# Tuning a minibinder against a prefoldin subunit

The target is a prefoldin subunit from Anaeramoeba flamelloides, or possibly one domain of it: MTNKSSFDLNNLNPLQLNSLKEQISSEYQKYRQSYTQLLEIKSLYSNTLFSLESLQPENLNQPILAPLTESLYLPGKLTNVKSVLTDIGTNFFVERSVEDAQEYFKRQTKIVEEKAQEVLKTMKQNEESLKAVNTVLERKVYQQQRKVMQQQQQQQQQQKVLKK

The starting design is a 65-residue minibinder: SAEALARIVVAAVARQLGPDYQIELVDLPTEDGPDTLTLRLLLRIREPDGRELRARETAEFELPS

This is the structural model for those sequences.
């Protein structure tokens, strides 16, 4: 993905790169928490849609037999659920037909899924930015380590000459 | 009795939804007719996640002629 910043990461020192890494990582974690919450909300809506589908009379196909005596039964059946009362998130229940409740939760599921997709896209952009920052940071740390090792080798060679 | 029939209806709904649901009868107005016994139930359905759904169910039972 493209880098949205106009500055070049190679111009930053390791302290600046670490600060940028921490900033991007913090933003990523906030988006990850939001994404998880959106998936949990979607799961709750799915559970309610399952409950509403399970209440439909075509899914209660078996007749109900009520015993009148030990050997005689009264047949019964469930008909259409007339209405449901759904909690809209504040312990405030709204009475709707089953069909209207299903449409409501289907619409809410679509809204949550669309928002989750937006958050996921932002997370992927931050992940790519973090990878780019880490790549530059690792290269700069490696280059610094090589310079220290070269200085240590030069000092060891100088010590060998003085001993001789 | 209407209460006994209501328990049978509650059990049928509970069987359909599964063991993680809790079903409670809240209200039971009853209408009788020459051919049918109609129960109108207000059920309190607690979903596995703890959320509550209430449903107005109707059950019809045929009386023997």
């Amino acid at each position: 993905m493209t880098n949205k910043s106009s500055f070049d990461l190679n111009n930053l020192n390791p302290l600046q790169l670490n600060s940028l890494k921490e900033q991007i990582s913090s933003e990523y974690q906030k988006y990850r928490q939001s994404y998880t919450q959106l998936l949990e909300i979607k799961s709750l809506y799915s559970n309610t849609l399952f409950s509403l589908e399970s209440l439909q009379p075509e899914n209660l196909n078996q007749p109900i037999l009520a015993p009148l005596t030990e050997s005689l039964y009264l047949p019964g059946k469930l008909t259409n659920v007339k209405s449901v009362l759904t909690d809209i998130g504040t312990n405030f229940f709204v009475e709707r037909s089953v069909e209207d409740a299903q449409e409501y939760f289907k619409r809410q599921t679509k809204i949550v899924e669309e928002k989750a997709q937006e958050v996921l896209k932002t997370m992927k952009q931050n992940e790519e930015s973090l990878k780019a920052v880490n790549t530059v940071l690792e290269r700069k740390v490696y280059q610094q380590q090589r310079k220290v090792m070269q200085q240590q080798q030069q000092q060891q060679q100088q010590q060998k000459v003085l001993k001789k | 009795s209407a209460e006994a029939l209501a328990r049978i209806v509650v059990a049928a709904v509970a069987r359909q939804l599964g063991p993680d649901y809790q079903i409670e009868l809240v209200d039971l107005p009853t209408e009788d007719g020459p051919d049918t016994l109609t129960l109108r139930l207000l059920l309190r359905i607690r979903e596995p996640d703890g959320r509550e759904l209430r449903a107005r169910e109707t059950a019809e039972f045929e009386l023997p002629s």

The binder's third strand pairs with the target's backbone between Lys77 and Leu85, its first helix lies against target Ile64 and Ala66, and its polar side chains meet target Thr48 and Ser51. All structures and binding effects here come from calculation, not experiment. Each mutant alters the binder and is compared with the reference, the best design so far.

## 1. R56I

Binder Arg56, in the third strand, makes backbone hydrogen bonds with target Lys82 and Ser83 and a salt bridge with Glu95. With isoleucine, predicted binding is weaker. No reliable complex emerges, possibly because the charge pair is gone.

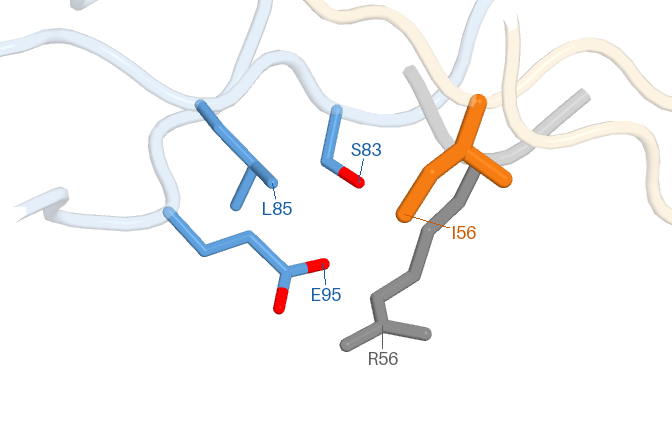
R56I near target Ser83, Leu85 and Glu95, with the old side chain gray, the new one orange and target residues blue. Only one of the repeated predictions is pictured each time, with dashes for its possible hydrogen bonds; the text counts only contacts that most of the models share.

## 2. R51E

In the same strand, Arg51 rests on target Leu44 and hydrogen-bonds to its backbone and to Thr48. Glutamate is disfavored by the calculation, and the binder's placement becomes uncertain. A carboxylate cannot replace arginine as a hydrogen-bond donor, which may explain this.

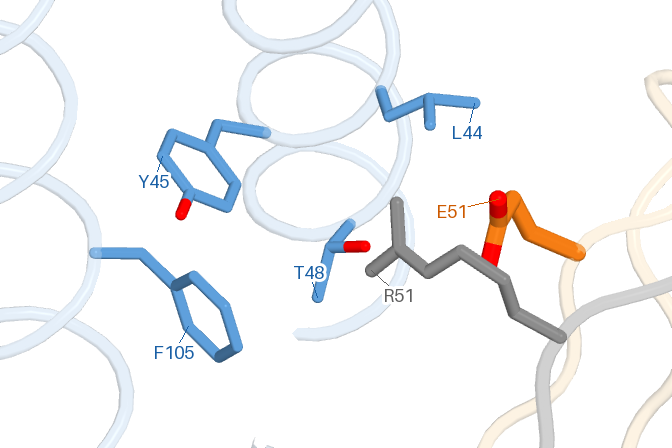
R51E beside target Leu44, Tyr45 and Thr48.

## 3. F61R

The third strand's Phe61 nestles among target Ile64, Ala66, Leu74 and Gly76. Arginine is predicted to weaken binding. The model finds no convincing arrangement, probably because a charge suits this nonpolar patch poorly.

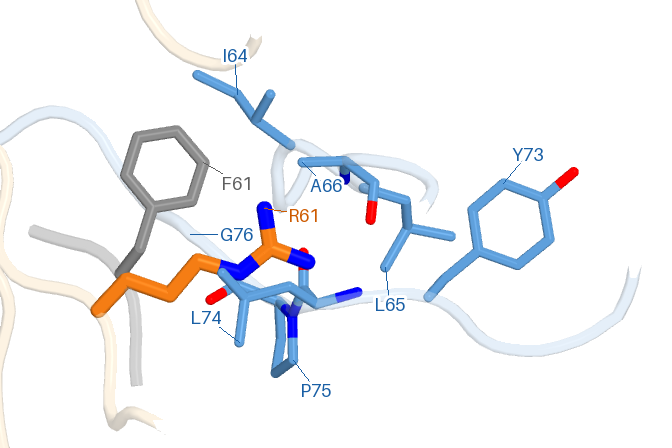
F61R, overlaid on the reference pose, with target Ile64, Ala66, Leu74 and Gly76.

## 4. L5R

Leu5, in the binder's first helix, only grazes target Ala66. The arginine mutant is less likely to bind, by the model, and has no dependable pose. So faint a contact does not explain the result.

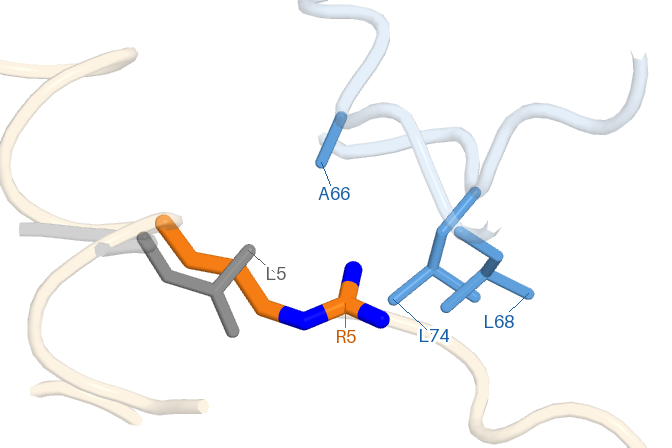
L5R, overlaid on the reference pose, near target Ala66, Leu68 and Leu74.

## 5. F61L

This mutation puts leucine in place of the ring that touches target Ile64, Ala66, Leu74 and Gly76. Predicted affinity is lower, and the docking is uncertain. Since both leucine and arginine fall short, the patch seems to need the ring's size and shape as well as its nonpolar character.

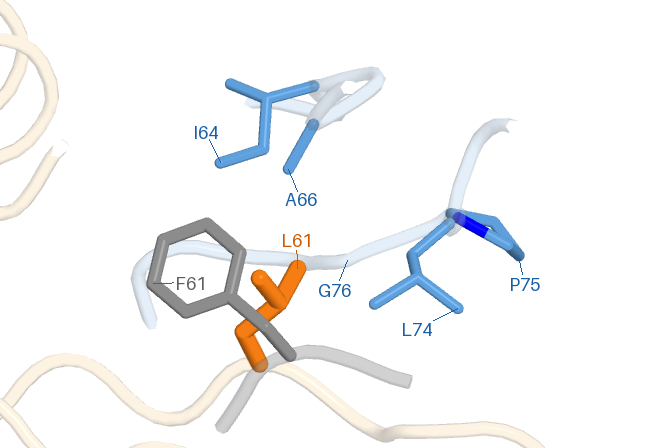
F61L among target Ile64, Ala66, Leu74 and Gly76.

## 6. L53A

Leu53 reaches from the third strand to target Leu52 and Val84. The calculation disfavors alanine and yields no trustworthy complex. A methyl group probably leaves a gap between these hydrophobic side chains.

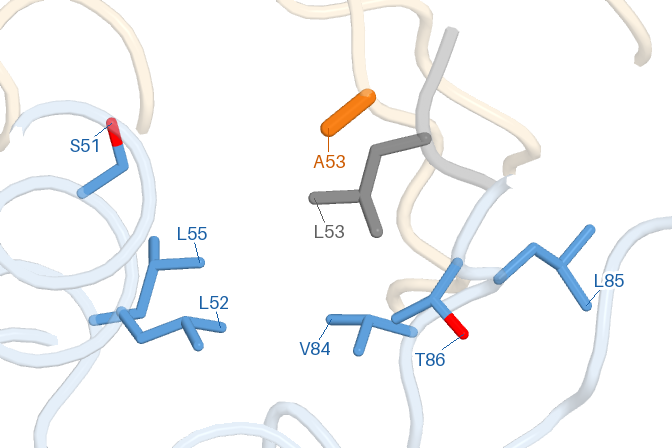
L53A facing target Leu52 and Val84.

## 7. E57A

Glu57, also in the third strand, lies against target Val81. With alanine, predicted binding is much stronger, and this mutant becomes the reference.

Ala57 touches target Leu78. Elsewhere, binder Thr58 gains a backbone hydrogen bond with target Asn80, binder Arg54 meets target Phe93, and binder Asp49 hydrogen-bonds to target Asn47. Removing a charge from nonpolar surroundings may let the strands settle together.

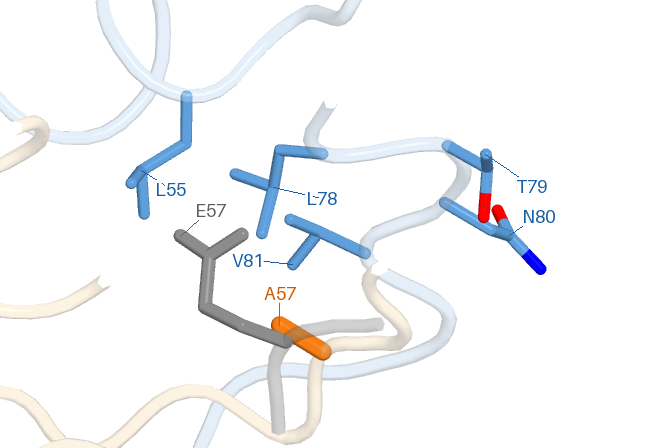
E57A near target Leu78, Asn80 and Val81.

## 8. Y21V

In the new reference, the binder's loop residue Tyr21 leans on target Phe50 and hydrogen-bonds to the backbone of Asn47. Predicted affinity is far lower with valine, and no clear binding mode remains. Valine lacks the reach, ring and hydroxyl that these contacts presumably require.

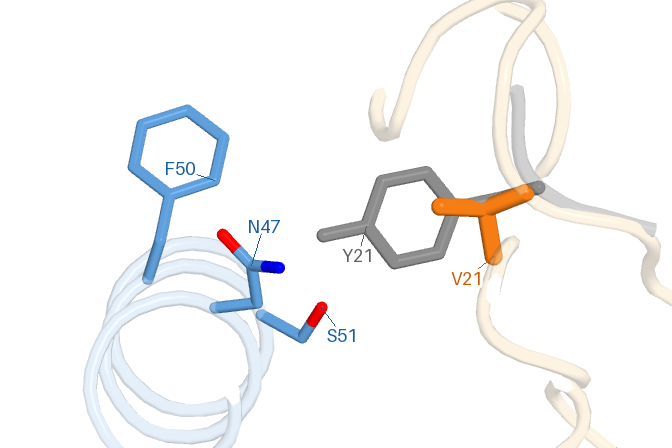
Y21V beside target Asn47, Phe50 and Ser51.

## 9. L17N

Leu17, in the first helix, sits against target Phe50 and Ser54. Asparagine is strongly disfavored by the calculation, which cannot place the binder reliably. A polar amide is probably a poor substitute for leucine beside an aromatic ring.

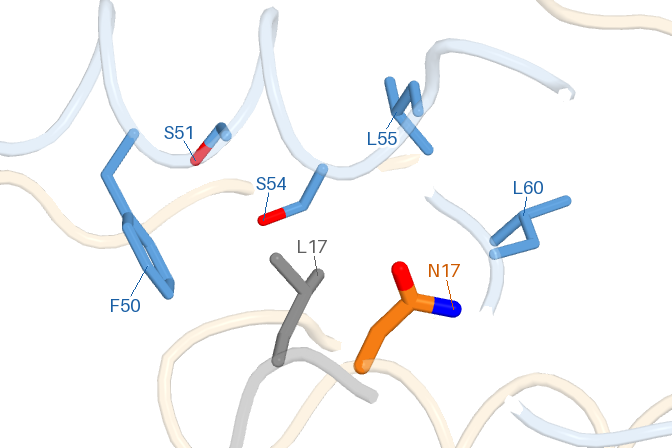
L17N, overlaid on the reference pose, with target Phe50 and Ser54.

## 10. V13E

Val13, on the same helix, just brushes target Leu55 and Leu78. Glutamate is predicted to weaken binding greatly, leaving the pose unresolved. Although valine makes little contact, burying a charge near these leucines could be costly.

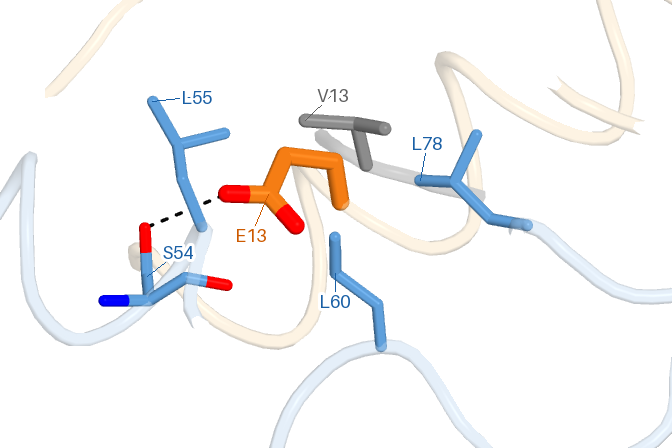
V13E near target Leu55 and Leu78.

## 11. R15Y

Helix residue Arg15 makes only glancing contact with target Gln62. Predicted binding is weaker with tyrosine. The ring does rest on Gln62, while binder Glu47 loses contact with target Asn47. These small shifts offer no clear explanation.

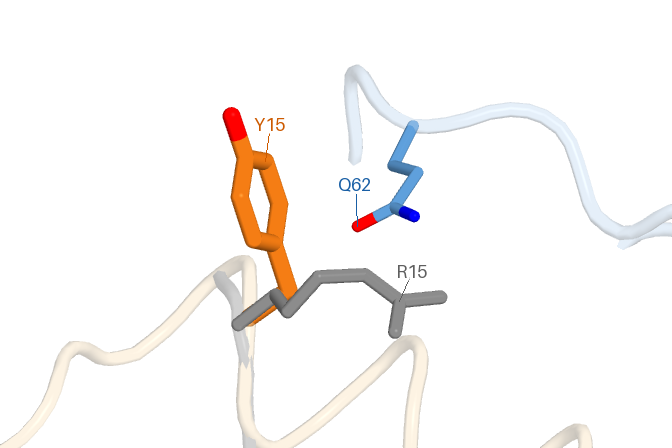
R15Y next to target Gln62.

## 12. E47Q

Glu47, in the binder's second strand, touches target Asn47 and Thr48 and hydrogen-bonds to Thr48 and Ser51. Glutamine gives lower predicted affinity.

It keeps those contacts and adds a bond to the backbone of target Thr48. However, binder Tyr21 loses its hydrogen bond to target Asn47, and binder Arg51 loses its bonds to target Leu44 and Thr48. The negative charge may help organize this network.

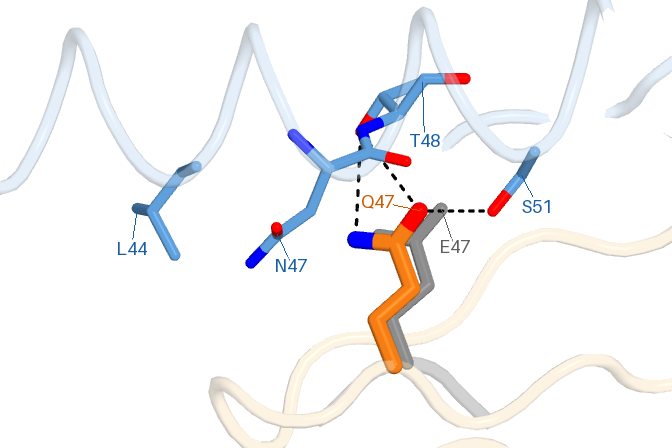
E47Q with target Leu44, Asn47, Thr48 and Ser51.

## 13. T58I

The backbone of binder Thr58 pairs with target Thr79 and Asn80. The isoleucine mutant is much less likely to bind, by the model. The pairing survives and Ile58 adds contact with target Lys82, so the contacts leave the loss unexplained.

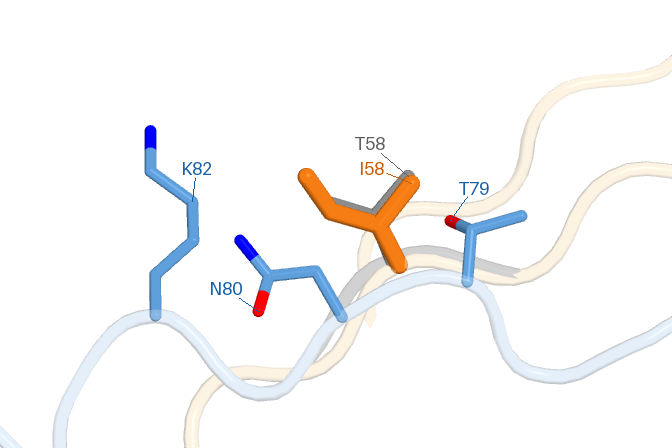
T58I alongside target Thr79, Asn80 and Lys82.

## 14. L17Q

Here glutamine replaces the leucine that lies on target Phe50 and Ser54. Predicted binding is weaker. Gln17 hydrogen-bonds to target Ser54 but gives up the Phe50 contact, and binder Glu47 loses its bond to target Ser51. The penalty is smaller than with asparagine, yet both amides suggest that this position prefers a hydrophobic side chain.

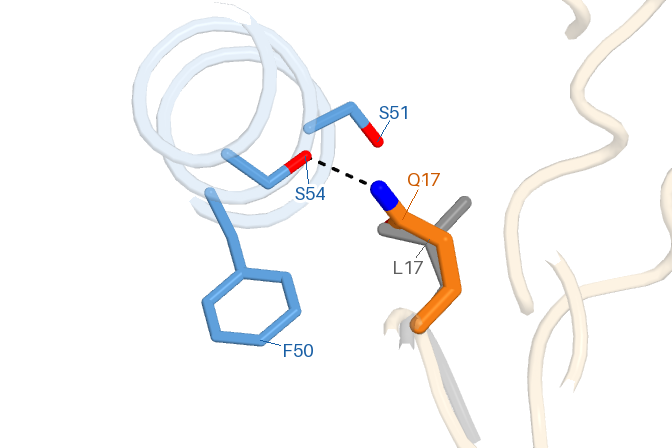
L17Q near target Phe50, Ser51 and Ser54.

## 15. I8A

Ile8, in the first helix, presses on target Ala66. Alanine is favored by the calculation, so the reference now carries E57A+I8A.

Ala8 still touches target Ala66. Binder Arg15 now rests on target Gln62 and hydrogen-bonds to the backbone of Pro63, while binder Phe61 adds contact with target Pro75. The smaller side chain may let the helix fit more snugly.

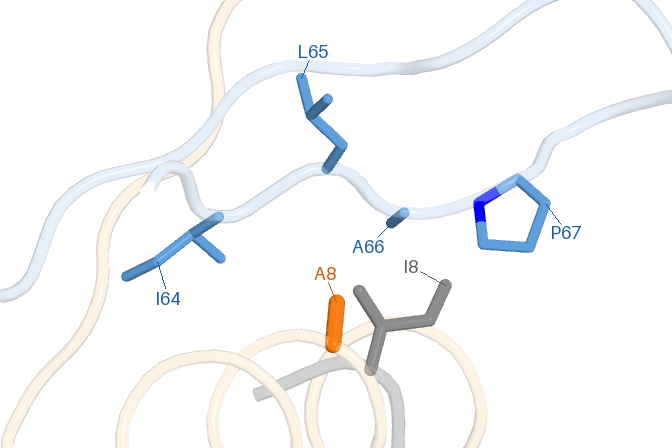
I8A against target Ile64, Ala66 and Pro67.

## 16. A4V

Ala4, one helical turn earlier, scarcely reaches target Ala66. Valine leaves predicted affinity about the same and is not kept. It touches target Pro67, a contact that apparently adds little.

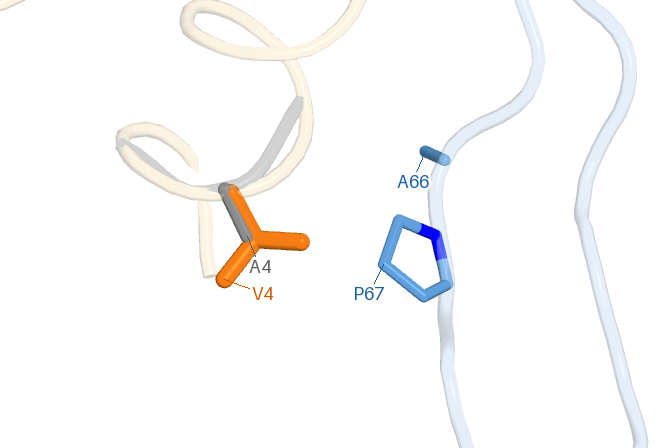
A4V near target Ala66 and Pro67.

## 17. A12E

Ala12, in the same helix, contacts target Ile64. Glutamate is predicted to weaken binding.

Glu12 still meets target Ile64, as binder Val9 now does, and binder Ala57 and Ala59 pick up contact with target Leu78. But binder Arg15 loses its hold on target Gln62 and Pro63, and binder Gln16 its hydrogen bond to target Asn61. The larger, charged residue may displace the helix.

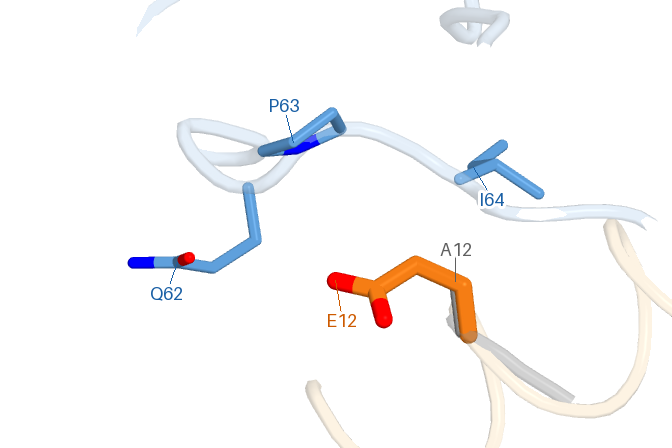
A12E beside target Gln62, Pro63 and Ile64.

## 18. E62M

The binder's loop residue Glu62 lies on target Pro75 and shares a backbone hydrogen bond with it. With methionine, predicted binding is essentially unchanged, and the reference stays. The packing on Pro75 disappears, as does that of binder Glu60 on target Thr79. The backbone bond persists and may be what matters here.

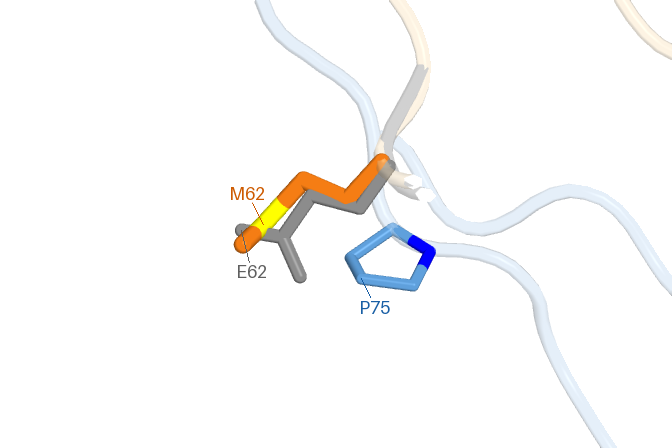
E62M next to target Pro75.

## What this target wants from a binder

The best design is E57A+I8A, with a confidently modelled interface and predicted binding far stronger than at the start: SAEALARAVVAAVARQLGPDYQIELVDLPTEDGPDTLTLRLLLRIREPDGRELRARATAEFELPS

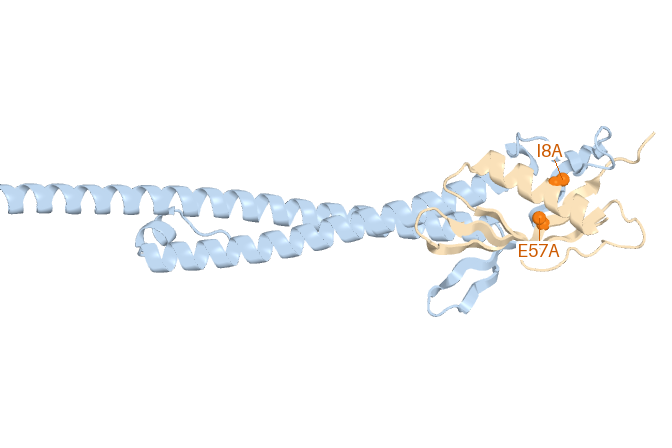
The final complex, with the target pale blue, the binder pale orange and the side chains that differ from the start as orange spheres.

The predictions favor a binder strand paired with the target's backbone through binder residues 54, 56, 58, 60 and 62, supported by well-fitted hydrophobic side chains. These are Phe61 in the patch around target Ile64 and Leu74, Leu53 against target Leu52 and Val84, and Leu17 and Tyr21 on target Phe50.

They also favor keeping particular polar residues: binder Arg56 for target Glu95, binder Glu47 and Arg51 around target Thr48, and binder Arg15 near target Gln62. Binder position 58 does better with threonine than isoleucine. Alanine is preferred at binder positions 8, 12 and 57, while positions 4 and 62 each tolerate the one substitution tried.

The changes to avoid, by these predictions, are adding charge at binder positions 5, 12, 13 or 61, placing an amide at 17, and shrinking the side chains at 21, 53 or 61.